# Nanobody replacements against a plasmid stabilization system protein

The target is a plasmid stabilization system protein from Agathobacter.

Target sequence: MKYNVDISPDAKKELNNYISGAMEFGSESVSKILDAFDECICILETTPNAGFDKLKYIPAKYKVIHLWKHYWMIFQIYEDEHCVKIDYVIDDRQNYGRFVH

Starting nanobody, numbered sequentially along the chain: EVQLVESGGGQVETGGSLRLSCQASGSTFSITLMAWFRQRPGKEREFVATIFPTGDLTTYGSSVKGRFTISRDNAKSTVYLQMNSLKPEDTAVYYCYAIQKGRRSWGQGTQVTVSS

Modelled complex:
């Protein structure tokens, strides 16, 4: 049975900002970030426990998955609800530890 | 594979409006991300707009921001592009794009011609 994947309003806003930023690299870059996002969703629906604990200063309740270039999605797995919730989308060059709680 | 059918293209004068539709069919699953691209004469295909599955977040190419609005009706599996204040530079074949479960689909395109 596949997990339901939900995206928080904050994560959607951040993703939209990063899609807008990708347009500076041309329309091909936009299609690539859209493709990468869909690939991430497919992984989270099927194997969210594949273990992506690669960023420093992220609270232990979170897992991370690489999105595109410097961008990462930060999520939690709610096994009782069979749900994955993407709480943040961050740029690893920013001071993301200040707002990921 | 998702099948996409665009409609609503045509000829319009500068300053006019058109509404494009893209209906998705052949799939029982929700479309995760929908987008519009266009190909102007002699140019590479370029990004126009994208919309999230919930309809509450959209992104636009710089040349169309403020003039075009993307929207979706998930019950009808349809995405719309409202194009206002059209310019001759908007003349292009407009393509619907969908990605769902790692499968990418393009529509066959609909011609928009903006005359002076």

Every structure here, and every gain, loss or tie, is estimated by computation rather than measured.

1. The starting nanobody is our first incumbent, the design to beat. Its L33 in CDR1 rests against target L34, and its L57 in CDR2 lies along target K12. What happens with L33D and L57I together? Result: the mutant ranks lower, and no reliable bound arrangement emerges. Pressing a charged aspartate against a leucine is a plausible cause, since the charge would lose water without gaining a partner, but L57I may also contribute.

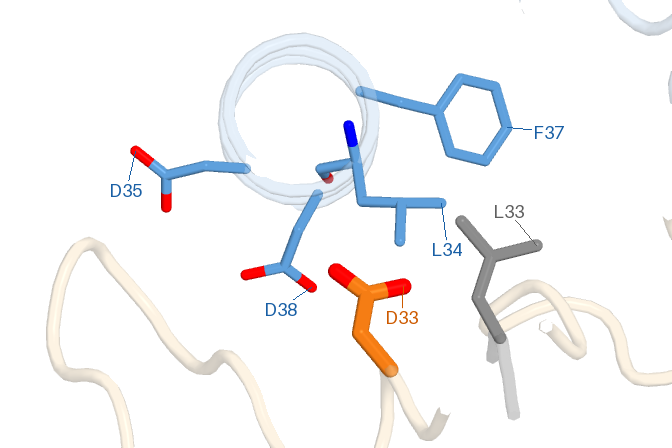
L33D near target L34, D35, F37 and D38, with the old side chain gray, the new one orange and the target's residues blue. These views use one predicted model apiece and draw its polar contacts as dashes; only those that persist from model to model count as bonds in the text.

2. In CDR3, Q100 only grazes target D38, while R104 forms a salt bridge with target D35. How does a mutant carrying Q100A and R104Q fare? Result: the pair is predicted to be tolerated, and the incumbent stays. A100 remains at the margin, Q104 hydrogen-bonds to D35, and binder F52 loses touch with target I19. A neutral hydrogen bond can apparently stand in for this salt bridge.

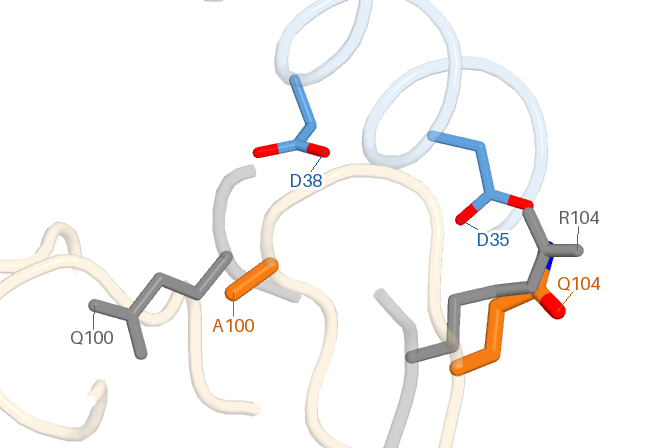
Q100A and R104Q beside target D35 and D38.

3. T59 in CDR2 hydrogen-bonds to target N16 and leans on I19 and S20 in the same helix. What if T59N is combined with R104K, which changes the partner of target D35? Result: the ranking is essentially level, so neither replacement is kept. N59 hydrogen-bonds to N16 and S20 and contacts I19 and M23, while K104 preserves the salt bridge. Binder F37 picks up target S31, but F52 loses target I19. Both replacements retain much of the old chemistry, which probably explains the tie.

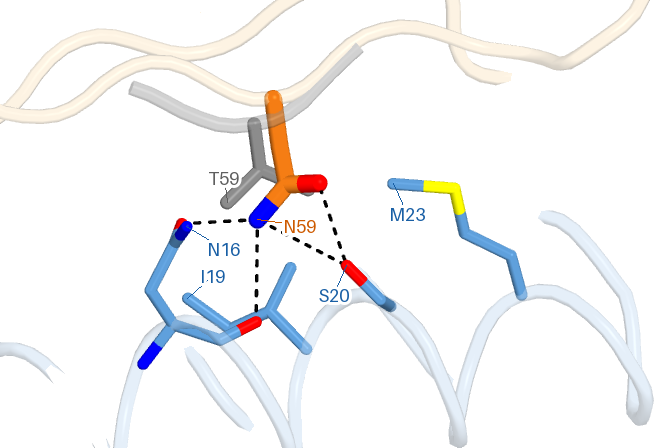
T59N among target N16, I19, S20 and M23.

4. I99 in CDR3 sits against target D35 and D38, and R104 pairs with D35. What do I99M and R104F do to this patch? Result: the mutant underperforms in silico, and its placement on the target is uncertain. Unlike glutamine or lysine, phenylalanine cannot offer D35 a side-chain hydrogen bond, and flexible methionine may fill the space less snugly than isoleucine. Either could be responsible.

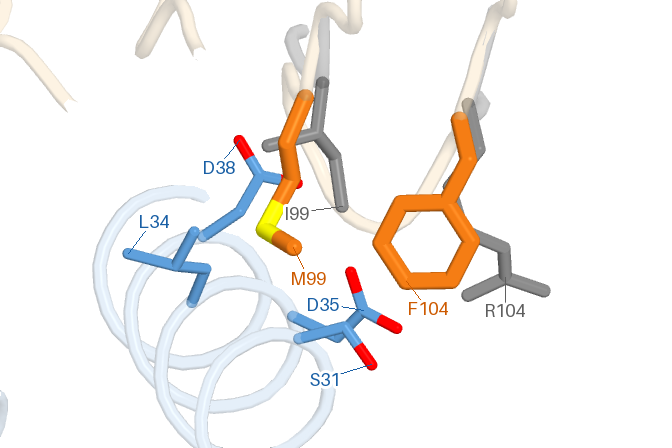
I99M and R104F superimposed on the earlier pose, near target S31, L34, D35 and D38.

5. G102 in CDR3 hydrogen-bonds through its backbone to target D38. What follows from giving it a side chain with G102E? Result: the replacement is predicted to impair binding, and the model settles on no dependable complex. The glutamate would probably be repelled by target D38 and E39. The loop may also need backbone angles that glycine adopts more easily than other residues.

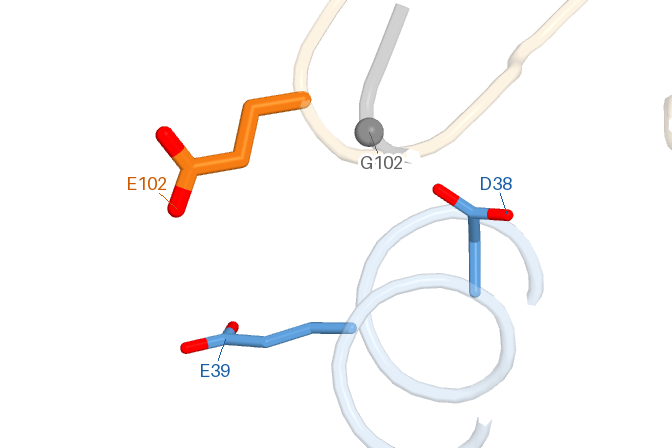
G102E next to target D38 and E39.

6. P53 in CDR2 has no consistent contact with the target. What does P53D change? Result: the modelled interface improves greatly, and this mutant becomes the incumbent. D53 forms a salt bridge with target K12, taking over from binder D56. Binder F37 now reaches target L34, F52 reaches N16, and L57 reaches K13, while Y97 and I99 give up their contacts with target D35. An acid at 53 seems well placed to hold the lysine, and removing proline may also let the loop settle differently.

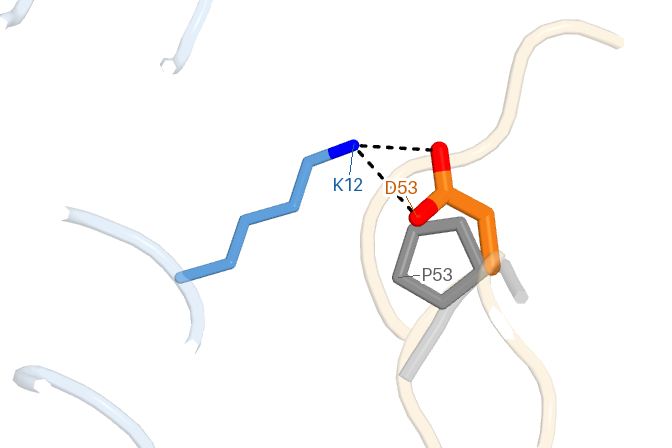
P53D and target K12, with the old binder superimposed on the mutant's pose.

7. In the new incumbent, D53 pairs with target K12, and I99 nestles against target L34 and F37. How do D53N and I99L compare? Result: the mutant ranks far lower. N53 keeps a hydrogen bond to K12 but has no charge, and L99 shifts toward target D38, retaining F37 and leaving L34. The lost charge pairing is a likely cause, though this mutant alone cannot separate the replacements.

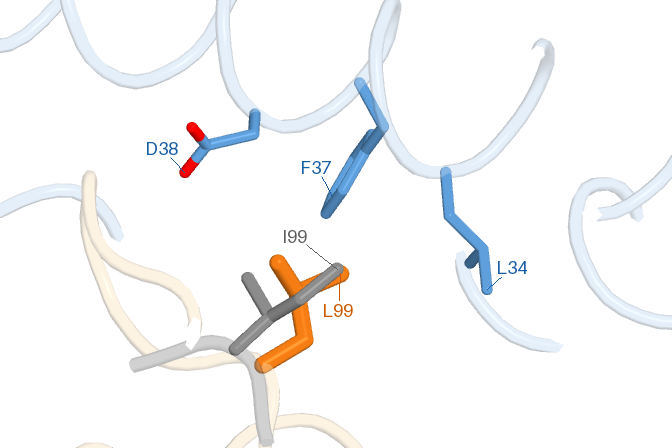
I99L beside target L34, F37 and D38.

8. What about I99L by itself, again replacing the isoleucine that contacts target L34 and F37? Result: it is predicted to be tolerated, with no gain to displace the incumbent. L99 again lies against F37 and D38, and binder T59 adds a contact with target M23. Leucine evidently serves about as well as isoleucine. That points to D53N as the main source of the previous drop, and to the negative charge as what matters at 53.

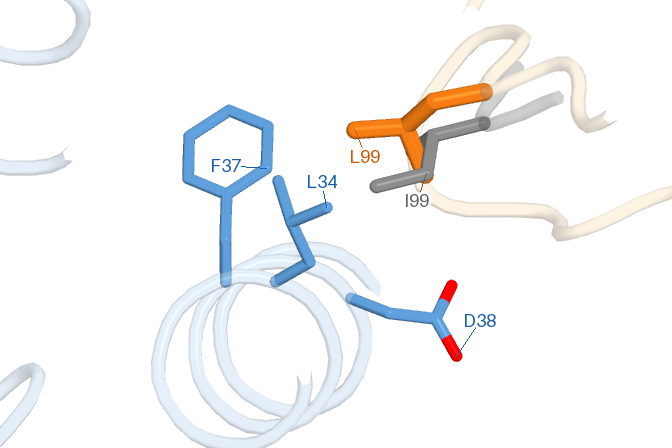
I99L alone, with target L34, F37 and D38.

9. The ring of F52 in CDR2 spreads across target K12, L15, N16 and I19, whereas T58 only brushes N16. Where do F52L and T58N leave the design? Result: the modelled interface deteriorates sharply. L52 makes only glancing contact with K12 and N16, and N58 remains peripheral. Over in CDR3, K101 loses its hydrogen bond to target N4, and R103 loses its backbone bond to target D38. Such distant changes suggest that the whole nanobody sits differently, but do not show which replacement moves it.

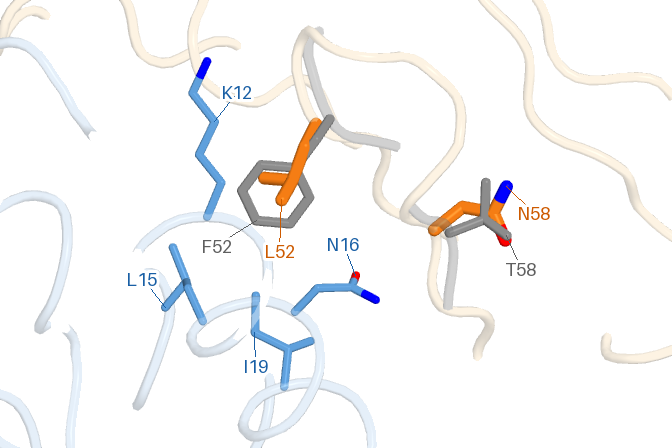
F52L and T58N along target K12, L15, N16 and I19.

10. T58 skims target N16, and K101 in CDR3 hydrogen-bonds to N4 on a target strand. What happens when both become isoleucine, as T58I and K101I? Result: the mutant performs on a par with the incumbent in silico and is not kept. I58 still hardly meets N16, while I101 settles against V5 and I7 on the strand. Nonpolar contact may compensate for the lost hydrogen bond.

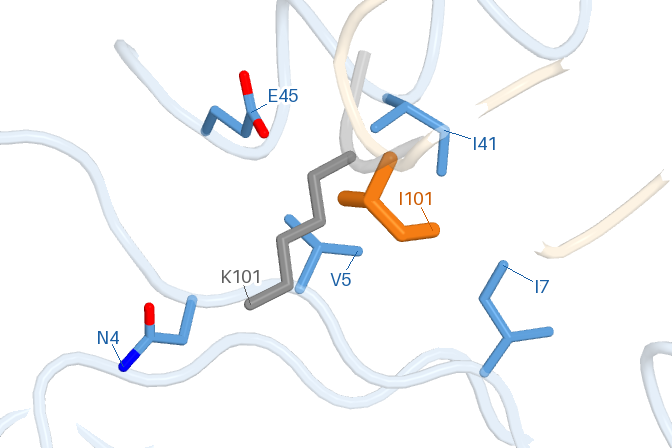
K101I near target N4, V5, I7, I41 and E45.

11. Now take F52L alone, removing the ring that covers target K12, L15, N16 and I19. How does it rank? Result: about level with the incumbent, which stays. L52 keeps firm contact only with K12, so the ring's wider reach appears dispensable here. The large drop in mutant 9 therefore seems to require T58N, alone or together with F52L. The contacts do not explain why asparagine at 58 would be costly when the mutant with isoleucine there is tolerated.

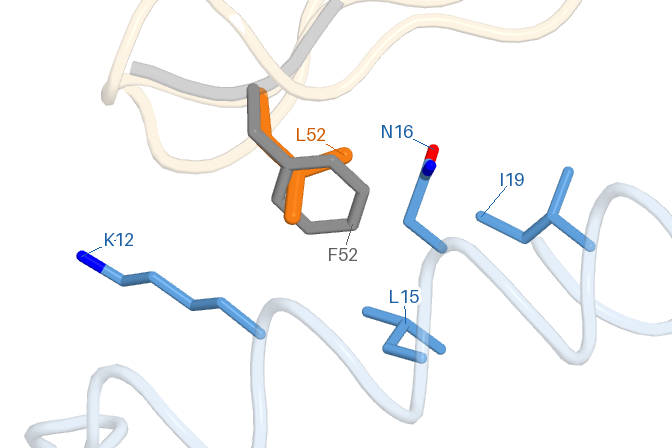
F52L alone, facing target K12, L15, N16 and I19.

12. Binder F52 and D53 both meet target K12, one through packing and the other through charge. What is the effect of F52Y with D53S? Result: the pair is predicted to be severely damaging, and no convincing complex forms in the model. Serine cannot make the salt bridge, which fits the lesson of D53N. Tyrosine's hydroxyl might also crowd the target helix, but its share is unknown.

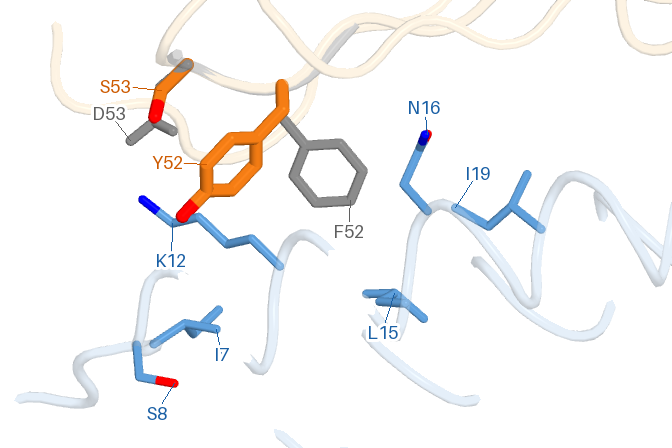
F52Y and D53S superimposed on the earlier pose, near target I7, S8, K12, L15, N16 and I19.

13. F52 covers the target helix around L15 and I19, and I99 contacts target L34 and F37. How does the design respond to F52N and I99W? Result: it underperforms by a wide margin in silico, leaving no trustworthy pose to inspect. Asparagine puts a polar group on a partly nonpolar surface, and tryptophan may be too large for a space that suits isoleucine or leucine. Both explanations remain open.

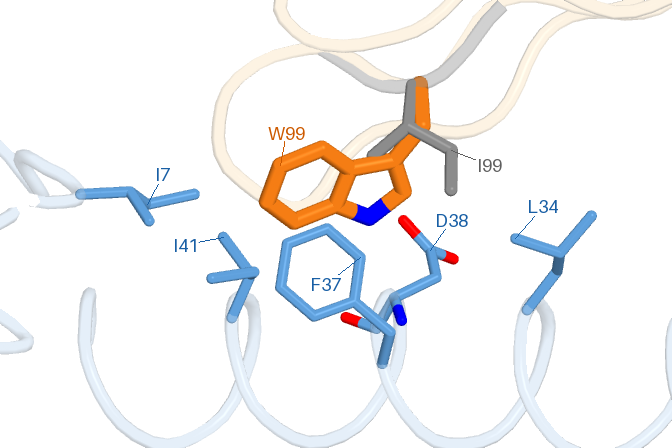
I99W superimposed on the earlier pose, among target I7, L34, F37, D38 and I41.

14. In CDR3, R103 makes a backbone hydrogen bond to target D38 but lies near the similarly charged target K2. Its neighbour R104 forms salt bridges with target D35 and D38. What comes of R103G and R104Q? Result: the mutant ranks higher and takes over as incumbent. G103 has little contact with D38, while Q104 rests against that aspartate and bonds to it through the backbone. Binder G102 gains a backbone hydrogen bond to target E45. Relief of repulsion from K2 and a more flexible loop could explain the gain, though neither replacement is tested alone.

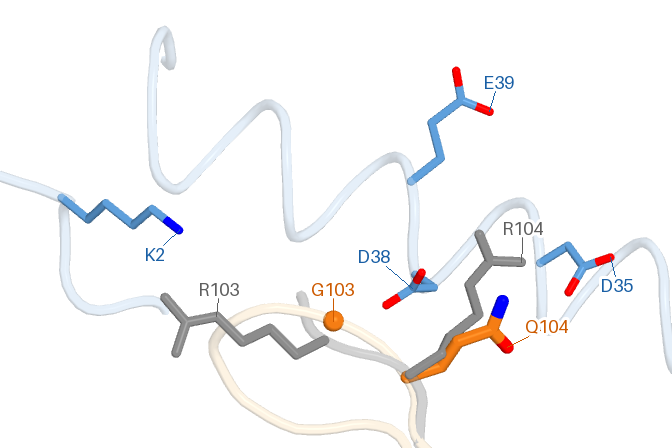
R103G and R104Q near target K2, D35, D38 and E39.

15. D53 holds target K12, and L57 lies across target K12, K13 and N16. What do the rings introduced by D53H and L57F bring? Result: they are predicted to impair binding greatly, and the nanobody finds no well-defined position. Histidine, like asparagine and serine, lacks the negative charge that appears important at 53. The bulk of F57 may add to the problem.

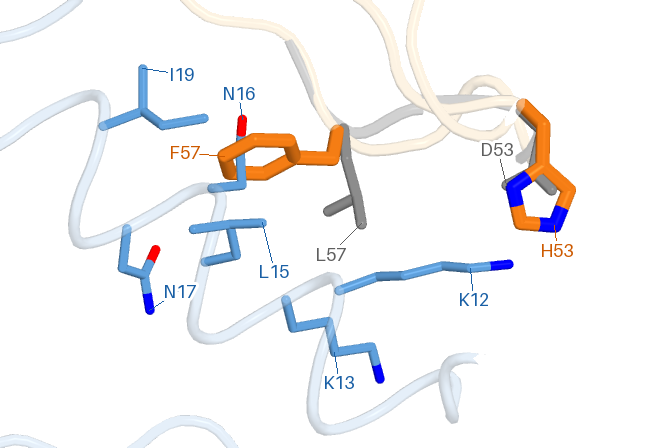
D53H and L57F superimposed on the earlier pose, beside target K12, K13, L15, N16, N17 and I19.

16. T32 in CDR1 touches target I7, and Y97 in CDR3 touches target L34. Each carries a hydroxyl, so what happens when T32I and Y97F remove them? Result: the pair is predicted to be advantageous, and both replacements enter the incumbent. I32 contacts target F37 as well as I7, while F97 only skims L34. Binder I99 adds contact with target D38, and Q104 trades its backbone bond for side-chain hydrogen bonds to target D35 and D38. Better filling of the nonpolar patch by I32 is a reasonable explanation, but Y97F may share the credit.

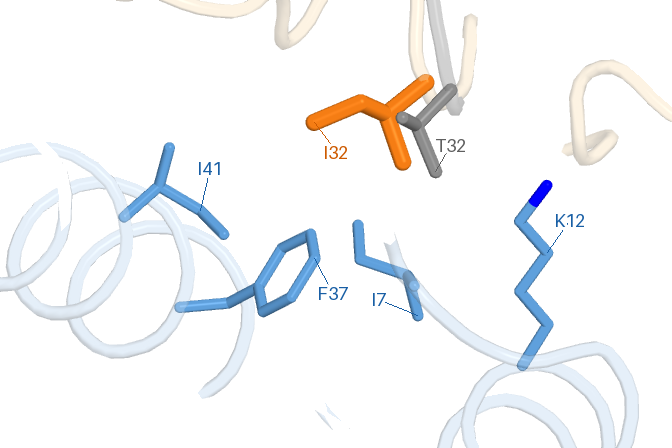
T32I among target I7, K12, F37 and I41.

17. L57 rests on target K12, K13 and N16, and the backbone of G102 bonds to target E45. How do L57Y and G102T fare? Result: the modelled interface deteriorates. Y57 touches the same residues as leucine did, but T102 loses the bond to E45, and binder Q104 loses its bond to target D35. Together with G102E, this suggests that the loop prefers glycine at 102, although a cost from tyrosine cannot be excluded.

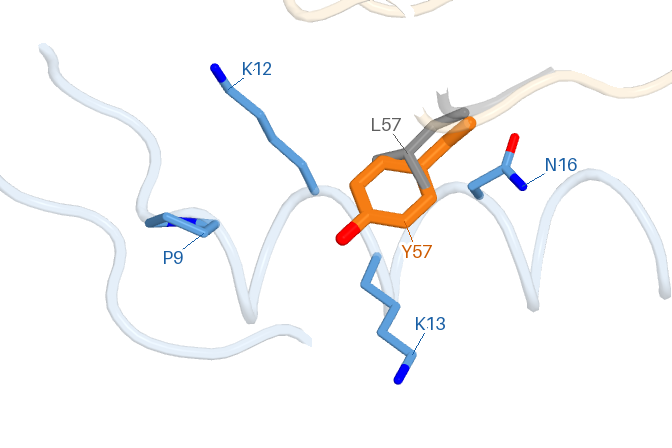
L57Y near target P9, K12, K13 and N16.

18. I32 contacts target I7 and F37, while I99 contacts target L34, F37 and D38. What happens with I32M and I99F on either side of that target phenylalanine? Result: the mutant ranks much lower. M32 keeps the same partners, but F99 loses L34. Binder F37 also loses target L34, F52 loses I19, and T58 loses its backbone bond to N16. New contacts from binder T59 to target S20, F97 to L34 and G103 to D38 do not compensate. The bulkier replacements may push the nanobody out of register, with neither singled out.

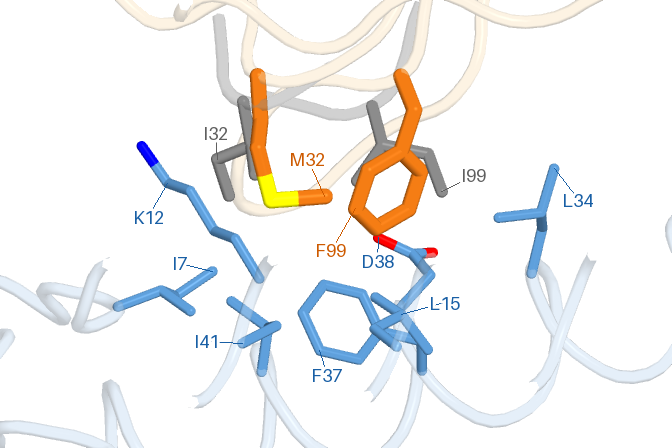
I32M and I99F among target I7, K12, L15, L34, F37, D38 and I41.

The best design overall is mutant 16, which carries T32I, P53D, Y97F, R103G and R104Q. It ranks far higher than the starting nanobody, and its interface is predicted with confidence.

Final sequence: EVQLVESGGGQVETGGSLRLSCQASGSTFSIILMAWFRQRPGKEREFVATIFDTGDLTTYGSSVKGRFTISRDNAKSTVYLQMNSLKPEDTAVYYCFAIQKGGQSWGQGTQVTVSS

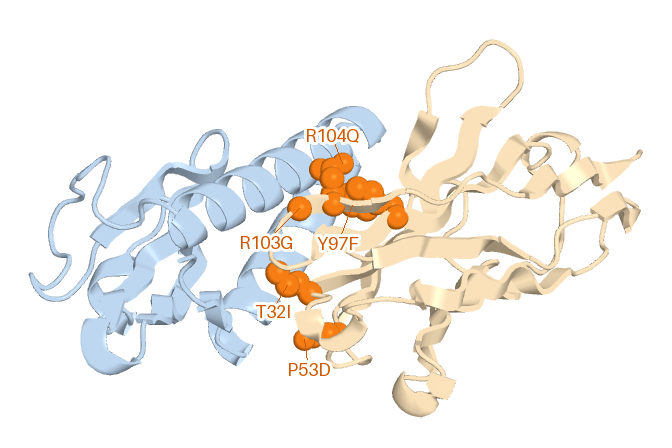
The whole final complex, with the target pale blue, the binder pale orange and side chains that differ from the start as orange spheres.

What does this target want from a binder? Most clearly, the predictions favor aspartate at binder position 53, facing target K12. Along the same helix, they support a nonpolar residue at 52, leucine at 57, and threonine or asparagine at 59 to hydrogen-bond with target N16. Framework F47 contacts target M23, S27 and V30, though no mutant tests it.

Around target I7, L34 and F37, the predictions favor moderately sized aliphatic side chains: isoleucine at binder position 32, leucine at 33, and isoleucine or leucine at 99. Beside the target's acidic D35, D38 and E45, they favor a flexible CDR3 with glycines at 102 and 103 and a hydrogen-bonding residue such as glutamine at 104. Binder K101 bonds to target N4, V5 and D6 in the final model, although isoleucine there is tolerated in an earlier design.

The predictions argue most directly against losing the charge at 53 or placing an acid at 102. They also caution against charge at 33, asparagine at 58, and aromatic rings at 57, 99 or 104, but those warnings come only from mutants with paired replacements.